User: The target is a bacterial plasmid maintenance system killer protein, with this sequence: MDGREREKKFPPDILPTTHRKLVMLDAVSSLKSLRVTPGNRLEKLSGNRNGQHSIRINDQYRICFIWDNGNAYDVEIAVYHQTGEIP

The starting design is a 90-residue minibinder: MSRKEKILEIVKAFYLFPIEDRIEKAEERGEKDAAEVLRRIFELVEASIEKVENEERALKLMESAVRGFFKDPEEAEEVIRRIRRILERQ

The predicted pose of the binder on its target:
Amino acid sequence: MDGREREKKFPPDILPTTHRKLVMLDAVSSLKSLRVTPGNRLEKLSGNRNGQHSIRINDQYRICFIWDNGNAYDVEIAVYHQTGEIP
Amino acid sequence: MSRKEKILEIVKAFYLFPIEDRIEKAEERGEKDAAEVLRRIFELVEASIEKVENEERALKLMESAVRGFFKDPEEAEEVIRRIRRILERQ
Repeated sequence: MDGREREKKFPPDILPTTHRKLVMLDAVSSLKSLRVTPGNRLEKLSGNRNGQHSIRINDQYRICFIWDNGNAYDVEIAVYHQTGEIP
Repeated sequence: MSRKEKILEIVKAFYLFPIEDRIEKAEERGEKDAAEVLRRIFELVEASIEKVENEERALKLMESAVRGFFKDPEEAEEVIRRIRRILERQ
């Protein structure tokens, strides 16, 4: 009835991790600081997201953002496809 | 959110994220006992952070967390300075 798995809803178990990574994203002034833990898997994106970067939340979700002059802009959570593409 | 609470969220980010990263790696390797131990450590550290009673102690803990997170002391100090500027922006 309710609870369509296809709806865009973030599982509750990623919210604490997402929040901590957003706090870190706001606190650093350099992209290199995001590489300190390899689990962030910082990537520069291409294709339809050219000019963006992402850091990993888990196997399914990433935080995408534009990095400009020490700050992150246009921050959003996106689904990560197994092929390495983010729609 | 109070100033103390904002500082403790920063502490959680720098202390808990490395533990989460290790949990994920242990799970990827099929190391279930190690992952379980790490989850218990995560819970104990989180509870300890939540018990911090005042802003002064939270700030000291934040500085320790950031200094422990970064190997390069200059990078840690740069991040601490930025965090302090963010907190002053009220």

Where does it sit?

Reply: Mainly along the target's helical stretch from Thr17 to Ala27 and the loops and helix that follow, through Arg41. It also reaches target Arg56, Gly70 and Asn71. All structures and binding outcomes here are computed predictions, with no laboratory measurement behind them. Each variant is compared with the baseline, the best design so far.

User: Binder Arg82, in helix 4, hydrogen-bonds to target Asn71 and the backbone of Asp26 and Gly70, and rests against Ala27 and Val28. Is the R82I variant a weaker or stronger partner?

Reply: Much weaker, the prediction suggests. No reliable bound arrangement emerges. Isoleucine's side chain cannot donate hydrogen bonds, which probably leaves that polar patch of the target without a partner.

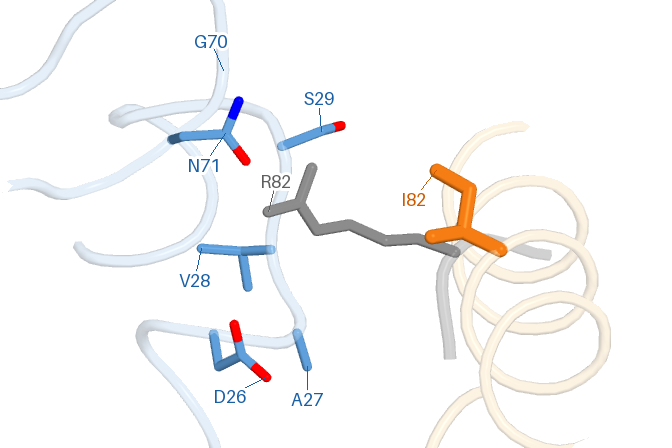
R82I laid onto the earlier pose, with the old side chain gray, the new one orange, and target Asp26 to Ser29, Gly70 and Asn71 blue. Throughout, dashed lines are the polar contacts of just the one model drawn; the text follows the consensus of the predictions, so the two can differ.

User: Binder Val79, also in helix 4, lies against target Ala27. How do you rate V79A?

Reply: Harmful to predicted binding, and the binder's placement becomes uncertain. Alanine may be too small to fill the space beside the target's own short side chain.

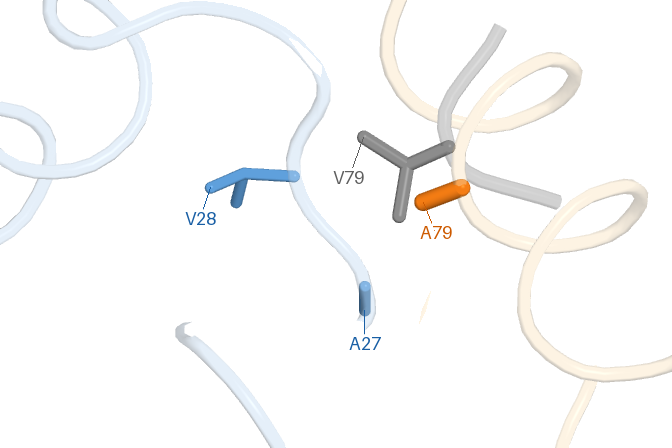
V79A beside target Ala27 and Val28.

User: Back at binder Arg82, with its bonds to target Asp26, Gly70 and Asn71, does R82Y improve or worsen binding?

Reply: It greatly worsens predicted binding, leaving no dependable pose. Tyrosine is long, but its hydroxyl presumably cannot replace a guanidinium group that donates hydrogen bonds in several directions.

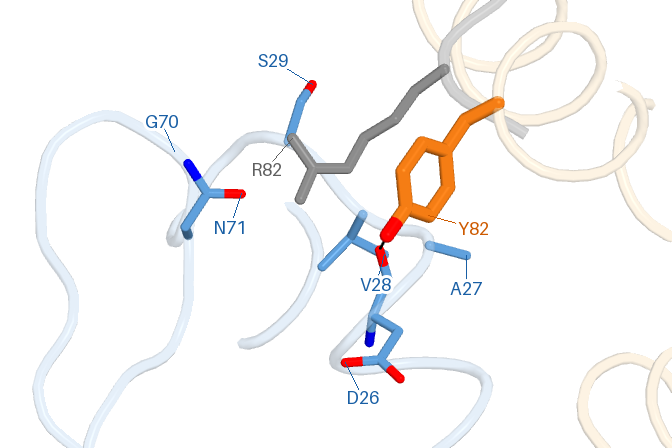
R82Y with target Asp26 to Ser29, Gly70 and Asn71.

User: Binder Tyr15, in helix 1, has no consistent contact with the target. If the Y15S variant were made, would it lose grip?

Reply: No, its grip is expected to tighten, and Y15S joins the baseline. Serine makes no lasting contact either, so the contacts do not explain the gain.

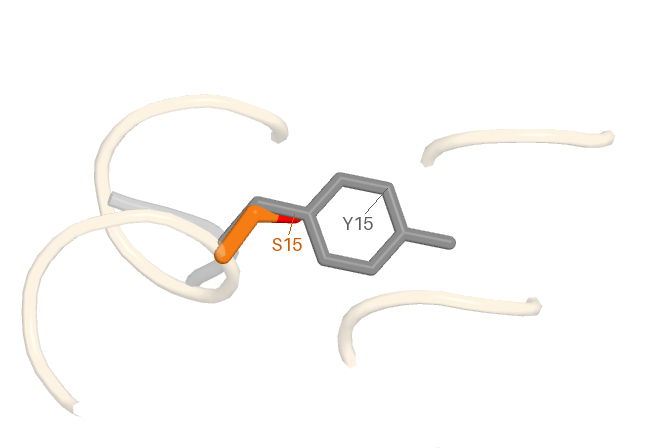
Y15S, with no target residue near enough to draw.

User: Binder Glu9, in helix 1, hydrogen-bonds to target His19. Is the E9Y variant a stronger binder?

Reply: No, it is predicted to be far weaker, and it cannot be placed with confidence. A carboxylate is a good partner for histidine, and the bulky, neutral ring probably cannot reproduce that pairing.

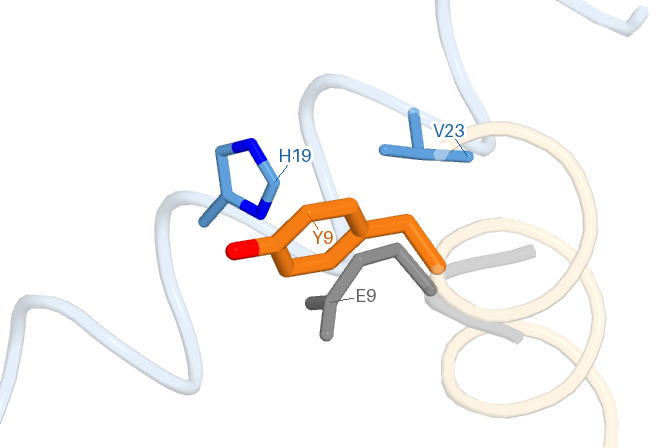
E9Y near target His19 and Val23.

User: Binder Phe17, in helix 1, presses against target Lys21, Met24, Thr37 and Asn40. Does F17N make a weaker or stronger partner?

Reply: A much stronger one, by prediction, so the baseline becomes Y15S/F17N. Binder Asn17 hydrogen-bonds to both the backbone and side chain of target Arg20, and nestles against Arg20 and Met24. A small amide with well-placed polar partners seems to suit this spot better than a broad aromatic surface.

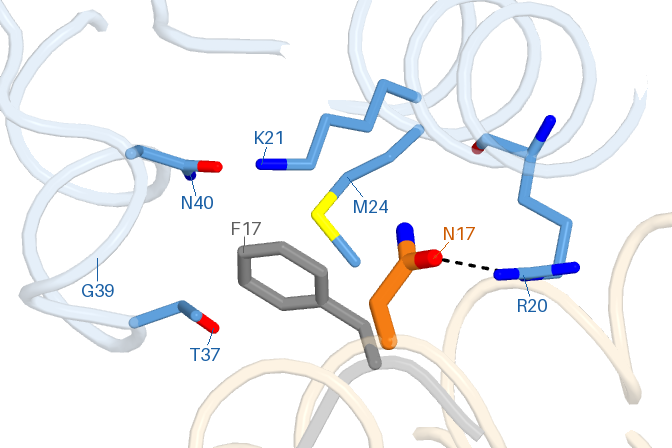
F17N among target Arg20, Lys21, Met24, Thr37, Gly39 and Asn40.

User: Binder Glu20, in helix 1, touches and hydrogen-bonds to target Thr17, and forms a salt bridge with target Arg20. Rate E20D as an edit.

Reply: Most likely neutral, as modelled, so the baseline keeps glutamate. The shorter aspartate holds the salt bridge but lets go of target Thr17, suggesting that the charge matters more than the extra reach.

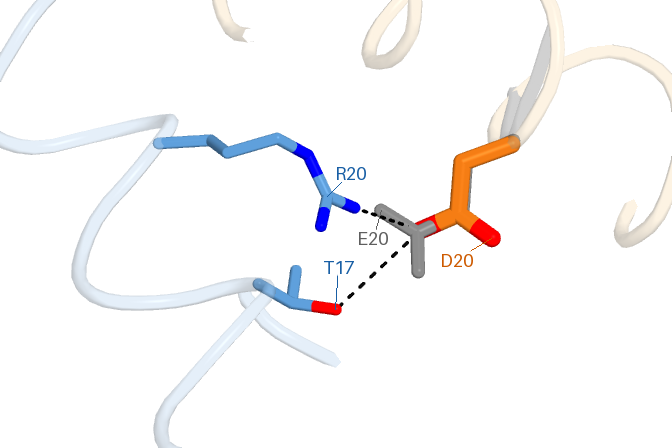
E20D with target Thr17 and Arg20.

User: Binder Phe42 reaches from helix 2 to lie against target Arg20. Can you tell me whether F42A improves or worsens binding?

Reply: It worsens computed binding sharply. Alanine has no stable contact with the target. Binder Asn17 also loses its hydrogen bond to the side chain of target Arg20, and binder Ile86 comes off target Asp26. The ring may hold that arginine where its other partners can use it.

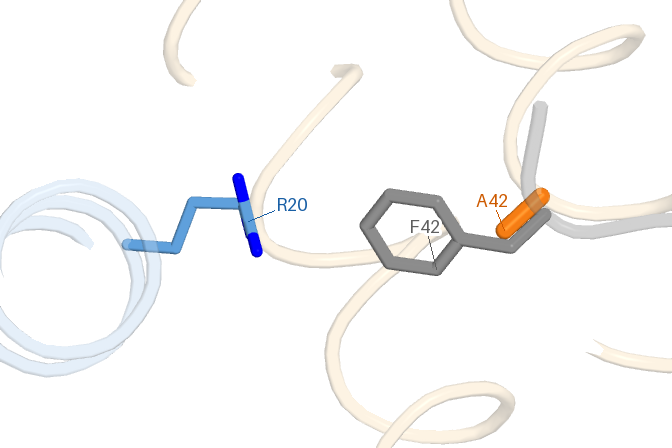
F42A beside target Arg20.

User: Binder Val79 still rests on target Ala27. If V79A were made on the Y15S/F17N baseline, would it lose grip?

Reply: Yes, its predicted grip loosens greatly. Alanine only grazes target Ala27, and binder Asn17 and Arg82 lose their bonds to the backbone of target Arg20 and Ala27, respectively. Binder Glu75 trades its hydrogen bond to target Ser33 for packing and a salt bridge with Lys32. Valine's bulk probably helps seat helix 4 on both baselines.

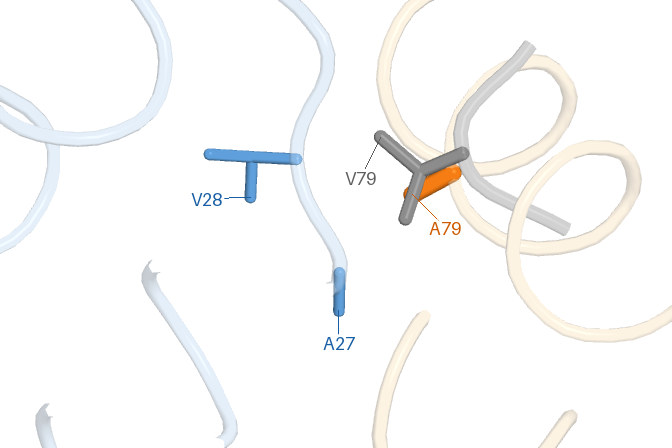
V79A with target Ala27 and Val28.

User: Binder Ile86, late in helix 4, leans on target Asp26. Is the I86S variant a stronger binder?

Reply: No, it is modelled as weaker. Serine does not maintain that contact, and binder Arg82 stops packing against target Ala27. The larger hydrophobic side chain may brace this end of the interface.

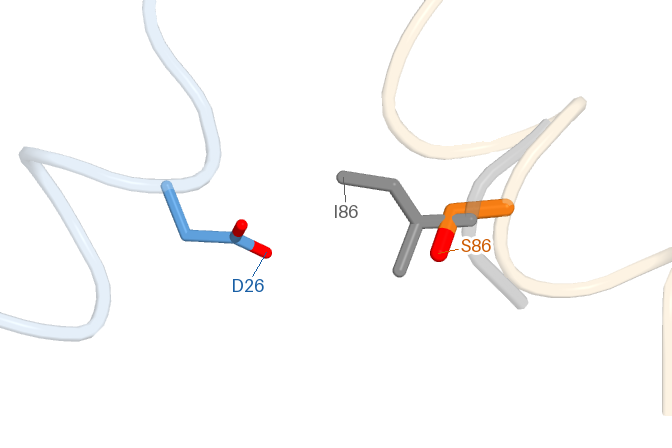
I86S near target Asp26.

User: Binder Asp21, in helix 1, touches target Thr37 and hydrogen-bonds to the backbone of Gly39. Is the D21N variant a weaker or stronger partner?

Reply: Weaker, it appears from the prediction. Asparagine merely brushes target Pro38 and Gly39. Binder Phe69 and Phe70 leave target Val36, and binder Asn17 loses its bond to the target backbone. New contacts, including binder Phe69 against target Thr37, do not compensate. The carboxylate is probably the better acceptor for this loop's backbone NH.

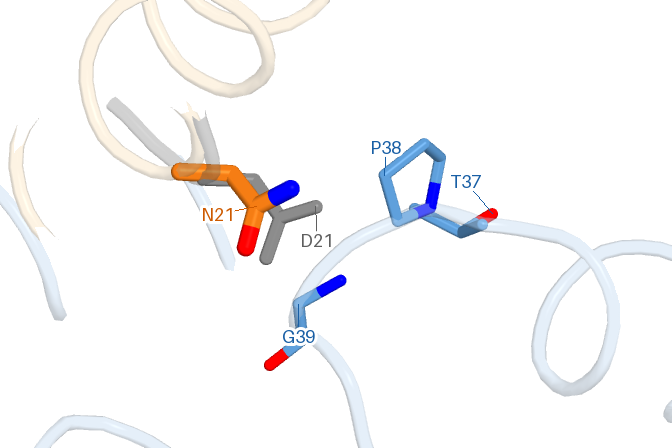
D21N beside target Thr37, Pro38 and Gly39.

User: Binder Leu16, in helix 1, sits against target Arg20. How would you rate L16F?

Reply: Very harmful, going by the prediction. Phenylalanine still touches target Arg20, but binder Asn17 loses its hydrogen bonds to that residue, and binder Glu28 loses its salt bridge with target Arg41. The larger ring likely disturbs a fit that depends on leucine's shape.

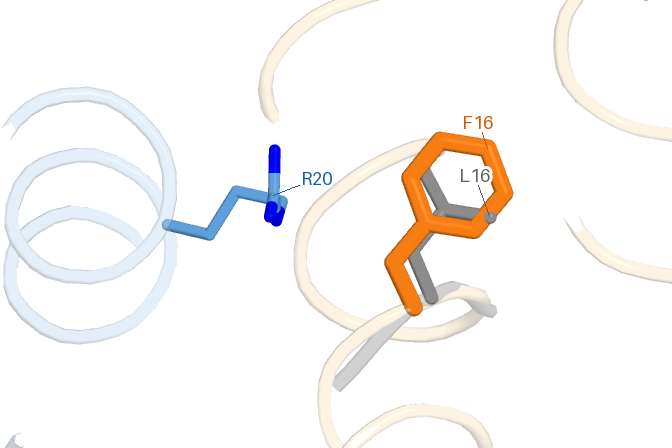
L16F next to target Arg20.

User: Binder Asp33, in helix 2, makes no persistent target contact. Does D33R improve or worsen binding?

Reply: It improves predicted binding, making the baseline Y15S/F17N/D33R. Arginine has no persistent contact either. An effect on the binder's own helices or overall charge is possible, but the contacts offer no explanation.

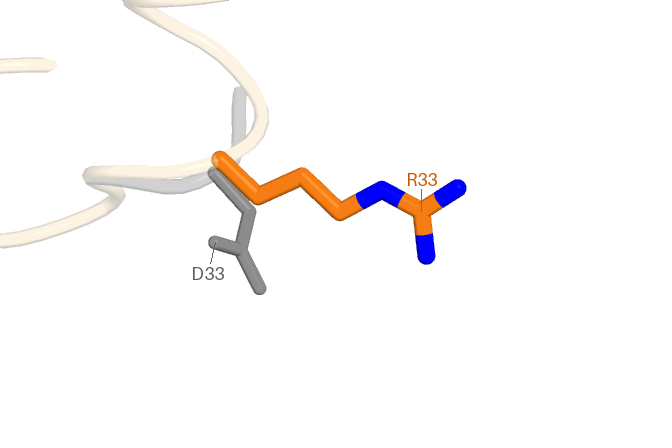
D33R, with no target residue within drawing distance.

User: Binder Glu24, in helix 1, forms a salt bridge with target Arg56. Would the E24K variant lose grip?

Reply: Yes, its grip is expected to loosen a great deal. Lysine finds no steady partner, the binder shifts on the target, and binder Asn17 loses its bond to the backbone of target Arg20. Reversing the charge plausibly turns attraction into repulsion.

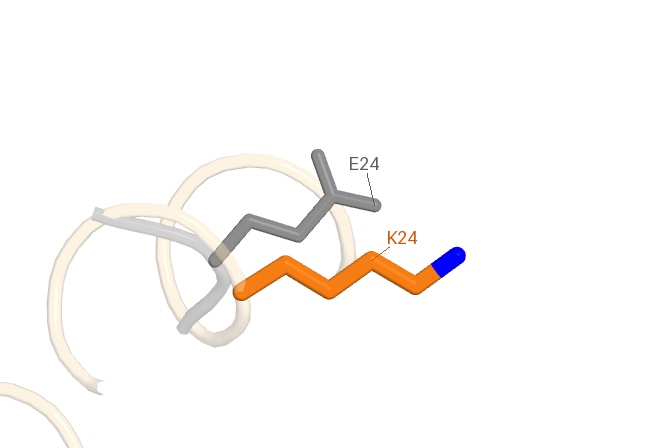
E24K, with the old binder laid onto the new pose and no target residue close enough to draw.

User: In this baseline, binder Arg82 hydrogen-bonds to target Asn71 and the backbone of Asp26, Ala27, Val28 and Gly70, while lying along Ala27 to Ser29. Is the R82W variant a stronger binder?

Reply: No, its computed binding is far weaker. Tryptophan keeps the packing and the bond to target Asp26 but gives up the other hydrogen bonds. Binder Asn17 also loses its packing and backbone bond with target Arg20. Together with isoleucine and tyrosine, this suggests that bulk cannot stand in for arginine's array of donors.

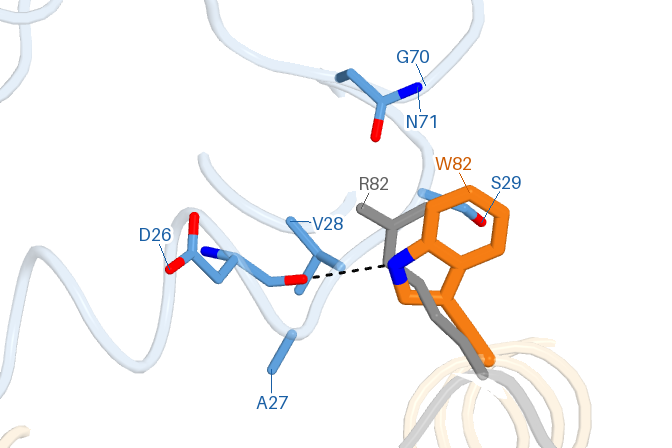
R82W with target Asp26 to Ser29, Gly70 and Asn71.

User: Binder Lys25, in helix 1, just skims target Pro38. Is the K25E variant a weaker or stronger partner?

Reply: Apparently neither, as predicted, and the baseline stands. Glutamate has no regular target contact, so the position is probably too peripheral for its charge to matter much.

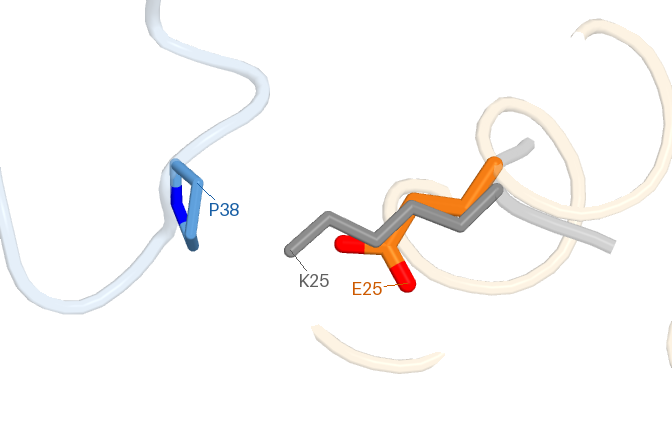
K25E near target Pro38.

User: Returning to binder Leu16, which rests against target Arg20, how do you rate L16Q?

Reply: Very harmful to modelled binding, with no trustworthy pose to inspect. Since polar glutamine and bulky phenylalanine both fare badly, the position seems to need leucine's shape as well as its hydrophobicity.

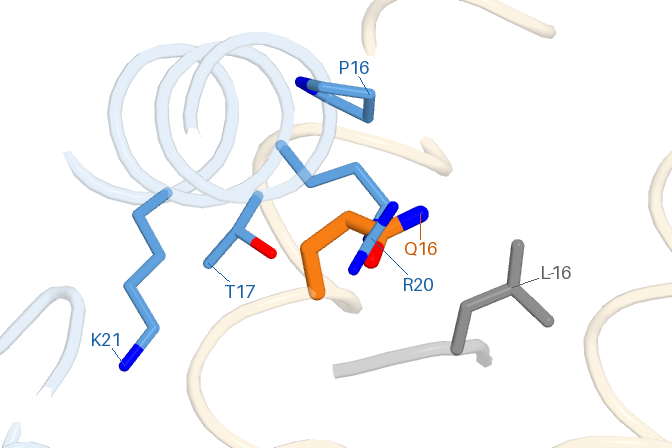
L16Q laid onto the earlier pose, with target Pro16, Thr17, Arg20 and Lys21.

User: And at binder Lys25, with its glancing contact on target Pro38, does K25W improve or worsen binding?

Reply: Neither; the prediction looks neutral, so lysine stays. Even this large ring finds no firm contact, which again points to a tolerant position at the rim.

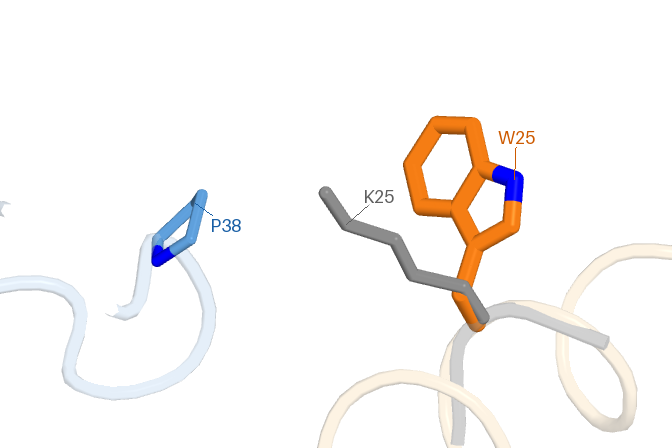
K25W near target Pro38.

User: Which design comes out best overall?

Reply: The Y15S/F17N/D33R variant, which has a confidently modelled interface and is predicted to bind far better than the start. Its sequence is: MSRKEKILEIVKAFSLNPIEDRIEKAEERGEKRAAEVLRRIFELVEASIEKVENEERALKLMESAVRGFFKDPEEAEEVIRRIRRILERQ

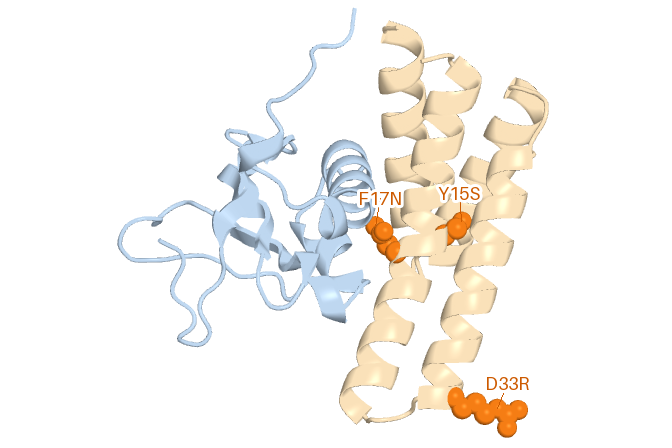
The whole final complex, with the target pale blue, the binder pale orange, and the side chains from Y15S/F17N/D33R as orange spheres.

User: What does this target want from a binder?

Reply: The predictions favor a close-fitting cradle around target Arg20: leucine at binder position 16, a small amide at 17, an acid of either length at 20 and an aromatic ring at 42. They also favor binder Arg82 as a hydrogen-bond donor to the target backbone around Asp26 and Gly70, apparently supported by the hydrophobic bulk of binder Val79 and Ile86. Acids are preferred at binder positions 9, 21 and 24, facing target His19, Gly39 and Arg56, respectively.

Binder Ile10, Ala13, Phe14, Phe69, Phe70 and Ile83 cover the target's hydrophobic Val23, Met24, Ala27 and Val36, though no variant probes them. Binder Ser15 and Arg33 help predicted binding without steady target contact, while position 25 tolerates very different side chains.

The predictions argue against replacing binder Arg82 with hydrophobic or aromatic bulk, shrinking positions 42, 79 or 86, making position 16 aromatic or polar, and removing the negative charge at 9, 21 or 24.